Nanobody variants against a mycobacterial STAS domain protein

Target, a STAS domain-containing protein from Mycobacteriaceae: MYGNPSFDCAGAQIHAVCRQLATVVTVDGTIDDTNIERVSALARRFVLTEKPFVLDLSGVTSAAGQLISMLYDVDESCFHADVEWSVIASDAVARVLRASGVSFPVAESVPEALHQFADNIDQRRRLLPLLTKKTA

Starting nanobody: EVQLVESGGGLVQAGGSLRLSCAASGFTVSLFFMGWYRQAPGKQRVVVASIFSSGTTYYPDSVKGRFTISRDNAKNTVYLQMNSLKPEDTAVYYCAKYTYEGIERYLHWGQGTQVTVSS

The predicted pose of the binder on its target:
Amino acid sequence: MYGNPSFDCAGAQIHAVCRQLATVVTVDGTIDDTNIERVSALARRFVLTEKPFVLDLSGVTSAAGQLISMLYDVDESCFHADVEWSVIASDAVARVLRASGVSFPVAESVPEALHQFADNIDQRRRLLPLLTKKTA
Amino acid sequence: EVQLVESGGGLVQAGGSLRLSCAASGFTVSLFFMGWYRQAPGKQRVVVASIFSSGTTYYPDSVKGRFTISRDNAKNTVYLQMNSLKPEDTAVYYCAKYTYEGIERYLHWGQGTQVTVSS
Repeated sequence: MYGNPSFDCAGAQIHAVCRQLATVVTVDGTIDDTNIERVSALARRFVLTEKPFVLDLSGVTSAAGQLISMLYDVDESCFHADVEWSVIASDAVARVLRASGVSFPVAESVPEALHQFADNIDQRRRLLPLLTKKTA
Repeated sequence: EVQLVESGGGLVQAGGSLRLSCAASGFTVSLFFMGWYRQAPGKQRVVVASIFSSGTTYYPDSVKGRFTISRDNAKNTVYLQMNSLKPEDTAVYYCAKYTYEGIERYLHWGQGTQVTVSS
């Protein structure tokens, strides 16, 4: 059960690692309209209650605009599971994100995301229902 | 600049209905995770409805089946239809937009609209 499962989705390789602070799902290769539904479904299988989620797309070399639909699906899954998540973008993914005009919880690296999750867990336990930052 | 303006609140007797509106400017509502929150006197703000960019909705058990969130993308407006209202639904209702700065999640609020359910 605790092997590091790996899946081939028509141009994308997906693998998951269950770490102490988070589950990390890594996608390498291409995300396009031919594989986006499988990639999204497989990644979302690893969203767990009480465990933050990292979607590491730093190895994605080509991404179609449909990537945005997957990020919405992950965000929704994490909301229902009441867990935080983060995405690590490659250059290809970053271009899609900029063109979309939508914000997602982007981190620079997996270590950075894990560090922020550790900090947020303590804060969230005390302020979860009212965690709001001032709008300027 | 993000602005959210709630309207449609008022006094209604128990069992009645109200429809709240949230007119948004400075962003496109269909691209963002949006919600309605309420705050009763002396209580914390709590979510009562959410609508994801996909159009999927979420409701806590306390209002499920009675409240419906929807949006009109042409008017850039989010709605909350509230049916079978109860005195415990009395609160200020706020429209909220979820956003991220890095991995930090923030909520942008409107000024709120008062709903009072008499009975």

At the start, the binder's CDR1 and CDR2 meet a target helix bearing Tyr72, Asp75, Glu76, Phe79 and His80. CDR3 also touches this helix, follows the target loop from Ser103 to Ala107, and reaches target Gln116, Phe117 and Lys133. Numbering is sequential along each chain, without an antibody scheme.

All structures and outcomes here are predictions, with no laboratory measurements behind them. Each design edits the best binder so far, called the working design, and is compared with it.

1. Binder Thr99 hydrogen-bonds to target Ser103, while binder Tyr100 hydrogen-bonds to target Asp75 and Ser103 and rests against Phe104 and Pro105. Can you predict the consequence of T99I with Y100W for target engagement?

Prediction: Probably weaker engagement. No reliable bound structure emerges. Both edits remove hydroxyl groups, which may cost hydrogen bonds, but neither can be blamed individually. The starting nanobody remains the working design.

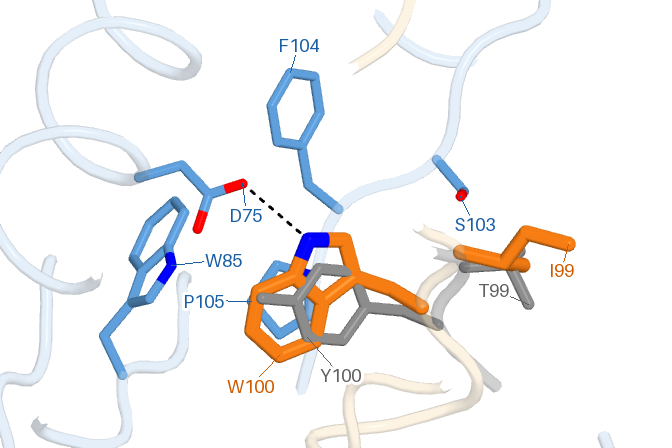
T99I and Y100W near target Asp75, Ser103 and Phe104, with old side chains gray, new ones orange and target residues blue. In every panel, a dashed line is a polar contact in that particular model; the text goes by what most predictions agree on, which may be fewer bonds.

2. Binder Phe33 lies against target Phe79, and binder Ile103 against target Pro105, Ala107, Gln116 and Phe117. What's the likely effect of F33Y with I103T?

Prediction: Likely a loss in binding. The binder's placement is uncertain. Each edit brings a hydroxyl into largely nonpolar surroundings, where burying it may be costly. Neither is kept.

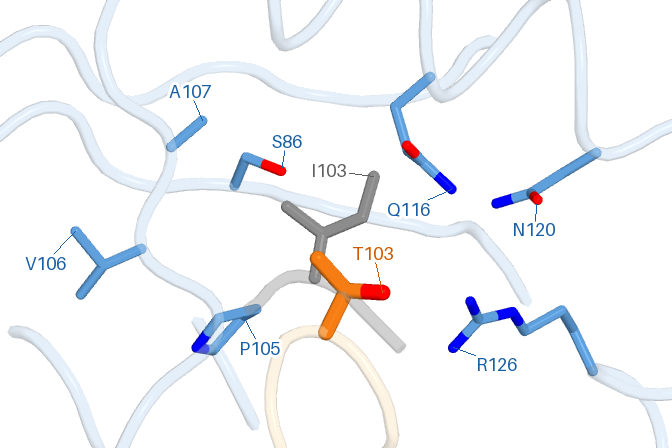
I103T near target Pro105, Ala107 and Gln116.

3. Binder Glu104 only grazes target Gln116, Asn120 and Lys133. True or false: E104N strengthens binding to the target?

Prediction: True, modelled binding improves. Binder Asn104 hydrogen-bonds to target Asn120, suggesting that a shorter, neutral amide suits this polar edge. E104N joins the working design.

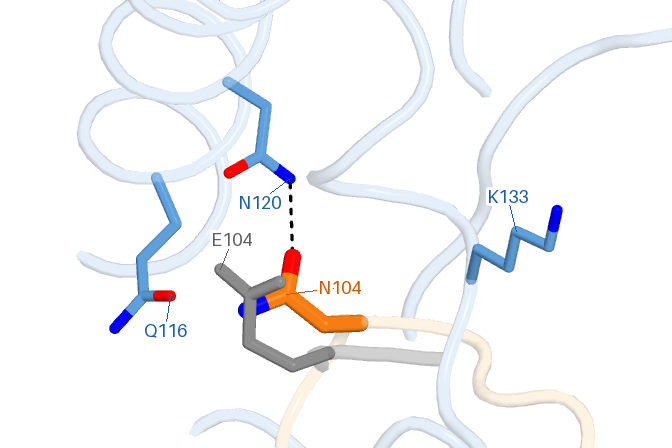
E104N near target Gln116, Asn120 and Lys133.

4. Binder Tyr100 now hydrogen-bonds to target Asp75, Trp85 and Ser103 and covers Phe104 and Pro105. Binder Gly102 skims target Phe104 through Val106. Can you predict how Y100N with G102M affects engagement?

Prediction: Probably much weaker engagement. No dependable complex results. Asparagine may be too small to replace the ring, and methionine may crowd the target loop. Both edits are dropped.

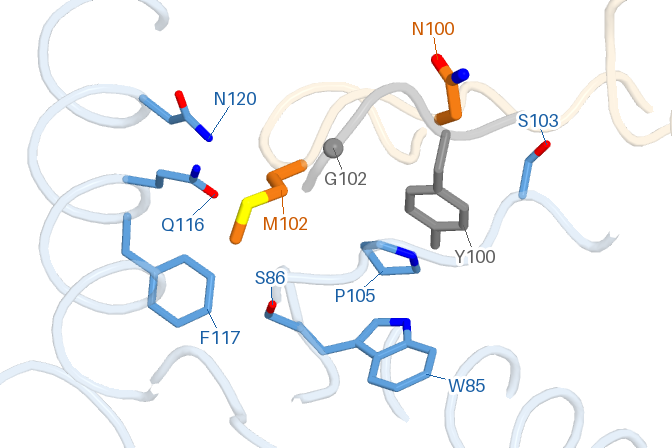
Y100N and G102M near target Trp85, Ser103 and Pro105.

5. Binder Ile103 sits against target Gln116 and Phe117. What's the likely effect of I103T alone?

Prediction: Likely a large loss in binding. The new contacts cannot be trusted, but this edit isolates position 103. Threonine keeps isoleucine's branching while being smaller and more polar, so nonpolar bulk appears to matter. Isoleucine stays.

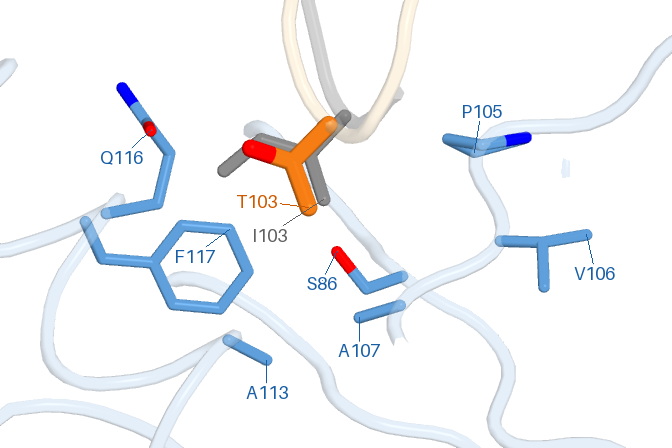
I103T near target Ala107, Gln116 and Phe117.

6. Binder Ser54 lightly brushes target Glu76, and binder Ile103 still contacts target Gln116 and Phe117. True or false: S54Y with I103V strengthens binding?

Prediction: False; computed binding gets far weaker. The binder finds no convincing placement. Tyrosine could crowd the helix, or valine, one carbon smaller than isoleucine, could leave a gap. The working design is unchanged.

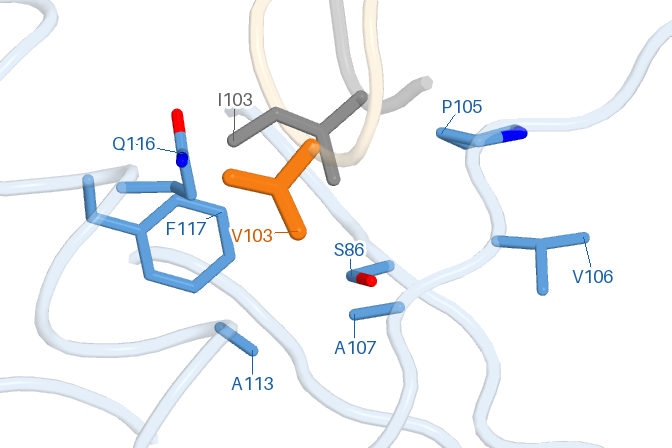
I103V near target Pro105, Gln116 and Phe117.

7. Binder Thr56, in CDR2, leans on target Glu76. Can you predict the consequence of T56F for engagement?

Prediction: Probably much weaker engagement. The bound geometry is unresolved, but a large nonpolar ring plausibly makes a poorer neighbor for a carboxylate than a small hydroxyl-bearing side chain does. Threonine is retained.

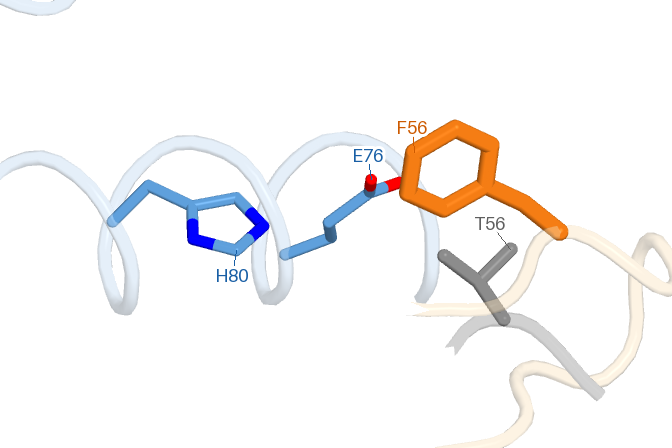
T56F near target Glu76 and His80.

8. Binder Phe33, in CDR1, meets the ring of target Phe79. What's the likely effect of F33V?

Prediction: Likely a gain in binding. Binder Val33 gives up that contact and only just reaches target Asp75. The contacts do not explain the gain, though a smaller side chain might ease crowding. F33V is carried forward.

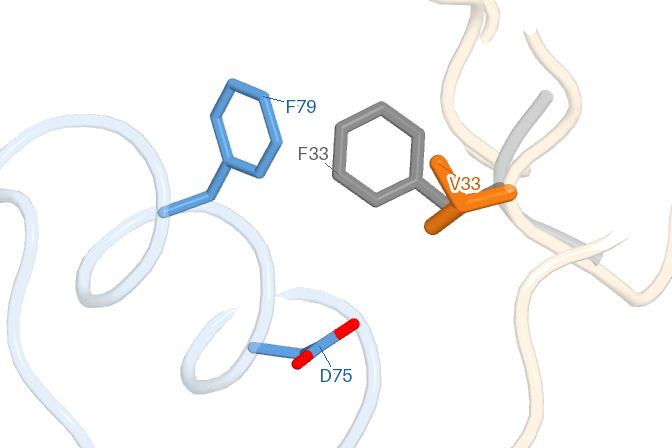
F33V near target Asp75 and Phe79.

9. Binder Phe52 covers target Glu76, Phe79 and His80, while binder Arg105 forms a salt bridge with target Asp75. True or false: F52R with R105L strengthens binding?

Prediction: True, binding is expected to improve. Binder Arg52 forms salt bridges with target Asp75 and Glu76, hydrogen-bonds to the Asp75 backbone and lies along Phe79. Binder Leu105 meets target Leu128. The binder shifts, so its Gly102 gains a backbone hydrogen bond with target Val106 while its Tyr100 lets go of target Asp75. Arginine plausibly suits the helix by offering charge to the acids and a long stem to the ring, though either edit could contribute. Both are kept.

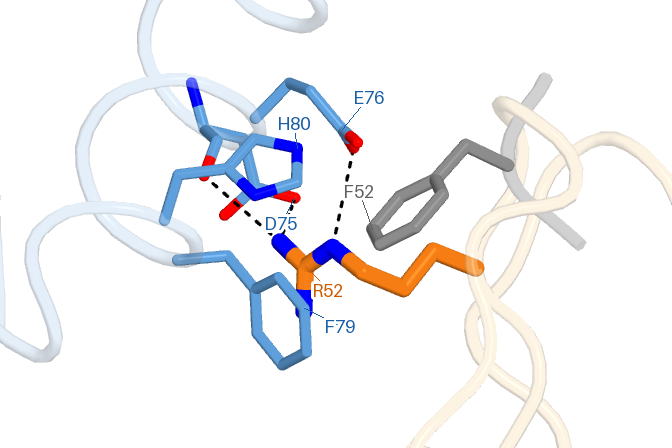
F52R near target Asp75, Glu76, Phe79 and His80.

10. Binder Arg52 now engages target Asp75, Glu76 and Phe79. Can you predict the consequence of R52F, with binder Leu105 left in place?

Prediction: Probably weaker engagement. Binder Phe52 again covers target Glu76, Phe79 and His80. The binder moves, recovering the bond from its Tyr100 to target Asp75 but losing the salt bridges and the link from its Gly102 to target Val106. This reversal isolates arginine's benefit, which probably comes from charge pairing. Arginine stays.

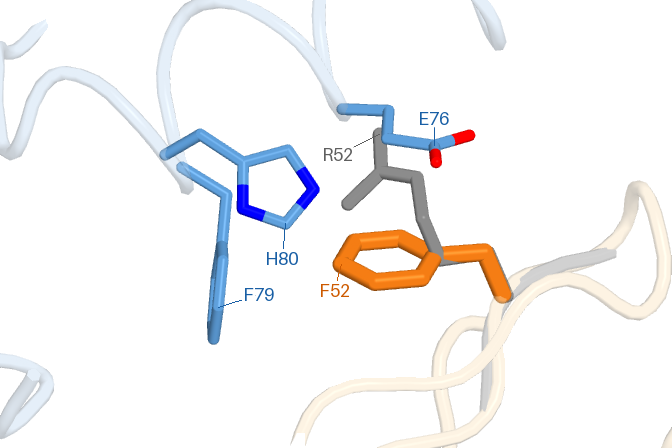
R52F near target Glu76, Phe79 and His80, with the old binder laid onto the new pose.

11. Binder Thr56 hydrogen-bonds to target Glu76 and touches Phe79, while binder Leu105 rests on target Leu128. What's the likely effect of T56N with L105F?

Prediction: Likely a large loss in binding. No credible arrangement emerges. Asparagine lacks threonine's pairing of hydroxyl and methyl, and a rigid ring may fit less well than leucine, but the effects cannot be separated. Neither edit is adopted.

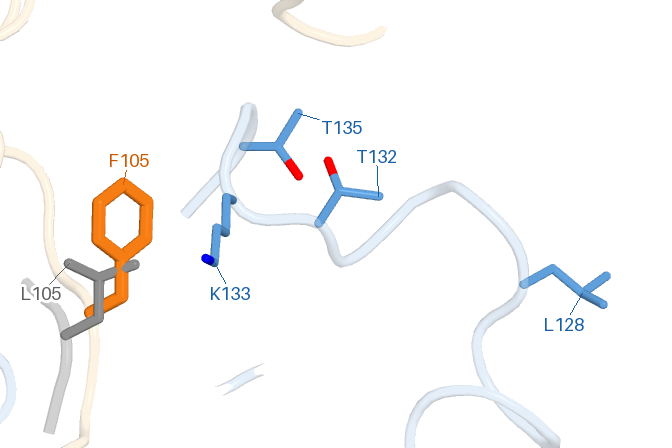
L105F near target Leu128, Thr132 and Lys133.

12. Binder Leu31 makes a backbone hydrogen bond to target Tyr72, which binder Ser53 also touches. True or false: L31Y with S53A strengthens binding?

Prediction: False; modelled binding gets far weaker. Binder Ala53 still meets target Tyr72, but binder Tyr31 loses the hydrogen bond and scarcely reaches target Ser100 and Val102. The binder shifts, parting its Thr56 from target Phe79. The bulkier tyrosine may displace CDR1, although alanine could share the blame. Both edits are set aside.

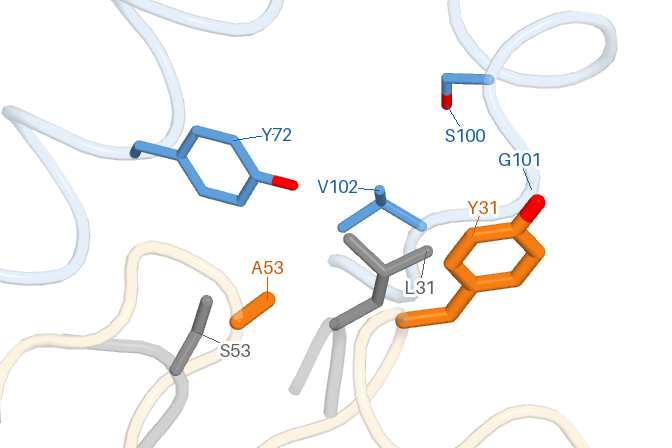
L31Y and S53A near target Tyr72, Ser100 and Val102.

13. Binder Thr57 has only a glancing contact with target Phe79. Can you predict how T57F affects engagement?

Prediction: Probably much weaker engagement. Binder Phe57 finds no lasting partner. As the pose changes, target Glu76 loses its salt bridge to binder Arg52 and its hydrogen bond to binder Ser54, and binder Thr56 leaves target Phe79. The ring may act indirectly by unsettling CDR2. The working design stands.

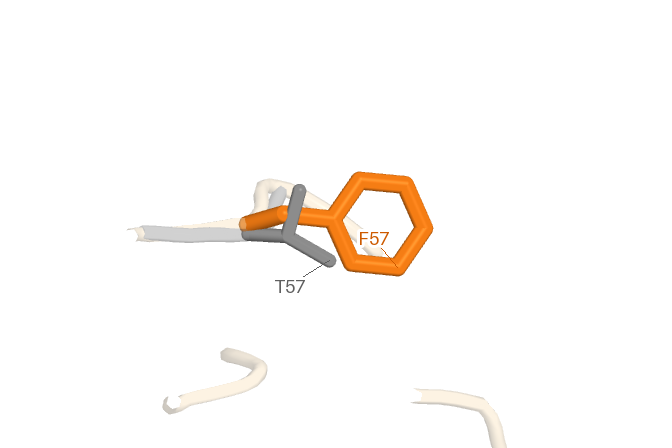
T57F, with the old binder laid onto the new pose and no target residue close enough to draw.

14. Binder Ser53 touches target Tyr72. Binder Tyr100 makes a backbone hydrogen bond to target Ser103 and lies on Phe104 and Pro105. What's the likely effect of S53P with Y100W?

Prediction: Likely a gain in binding. Binder Pro53 stays against target Tyr72, and binder Trp100 keeps tyrosine's contacts while adding packing against target Ser103 and Leu131. Proline may stiffen CDR2 and the larger ring may bury more surface, but neither effect is isolated. Unlike in design 1, Y100W comes without T99I and has no hydrogen bond to target Asp75 to sacrifice, which may explain the contrast. Both edits are kept.

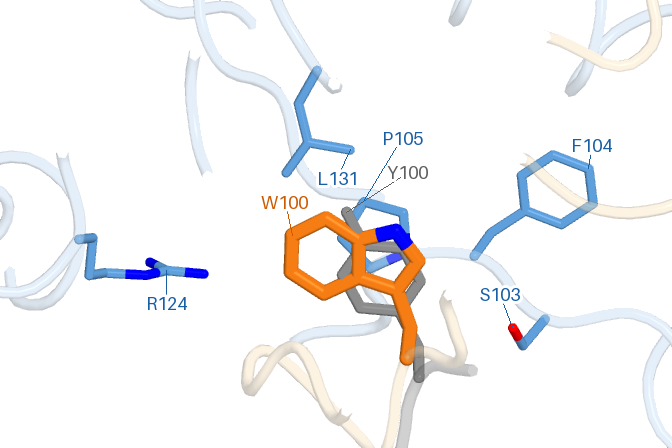
Y100W near target Ser103, Phe104, Pro105 and Leu131.

15. Binder Gly102 and Ile103 pair backbone to backbone with target Val106. The isoleucine also contacts target Ala107, Glu112 and Gln116 and makes a backbone hydrogen bond to Arg124. True or false: G102L with I103S strengthens binding?

Prediction: False; computed binding gets far weaker. The backbone pairing survives, and binder Ser103 hydrogen-bonds to target Gln116 but loses target Ala107, Glu112 and Arg124. The binder shifts, and its Arg52 releases the backbone of target Asp75. Lost nonpolar bulk would agree with design 5, though replacing glycine may also hurt. Neither edit is kept.

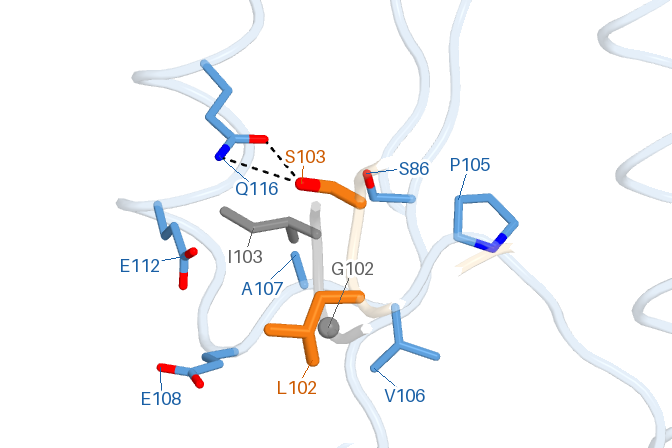
G102L and I103S near target Val106, Ala107, Glu112 and Gln116.

The best design overall is design 14, which carries F33V, F52R, S53P, Y100W, E104N and R105L. Its complex is modelled with confidence, and it is predicted to bind far better than the start.

Final sequence: EVQLVESGGGLVQAGGSLRLSCAASGFTVSLFVMGWYRQAPGKQRVVVASIRPSGTTYYPDSVKGRFTISRDNAKNTVYLQMNSLKPEDTAVYYCAKYTWEGINLYLHWGQGTQVTVSS

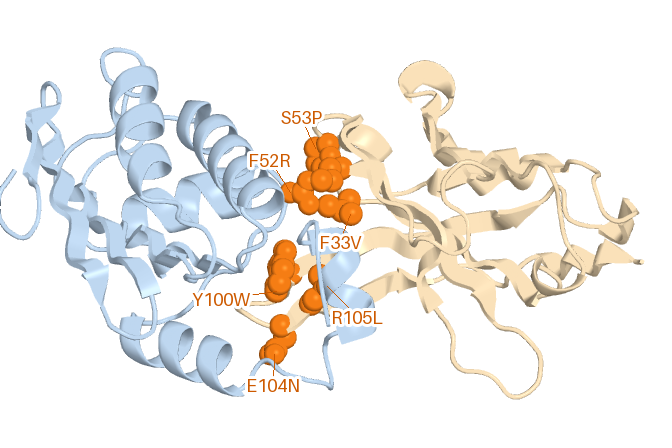
The whole final complex, with the target pale blue, the binder pale orange and side chains that differ from the start as orange spheres.

Against the target helix, the predictions favor binder Arg52 to pair with target Asp75 and Glu76, supported by the small hydroxyl side chains of binder Ser54 and Thr56. They prefer valine to phenylalanine at binder position 33, with binder Leu31 and Pro53 beside target Tyr72.

Along the target loop, they favor a large aromatic residue at binder position 100, backbone pairing from binder Gly102 and Ile103 to target Val106, and isoleucine's full nonpolar bulk. Asparagine is preferred to glutamate at binder position 104. Target Leu127, Leu130 and Leu131 offer a further nonpolar surface, met by binder Tyr37, Val47, Tyr98, Trp100, Leu105 and Leu107.

The predictions argue most clearly against phenylalanine at binder positions 56 and 57 and threonine at 103. Paired edits suggest, less directly, avoiding other small residues at 103, added bulk at 31, 54 or 102, and loss of the ring at 100.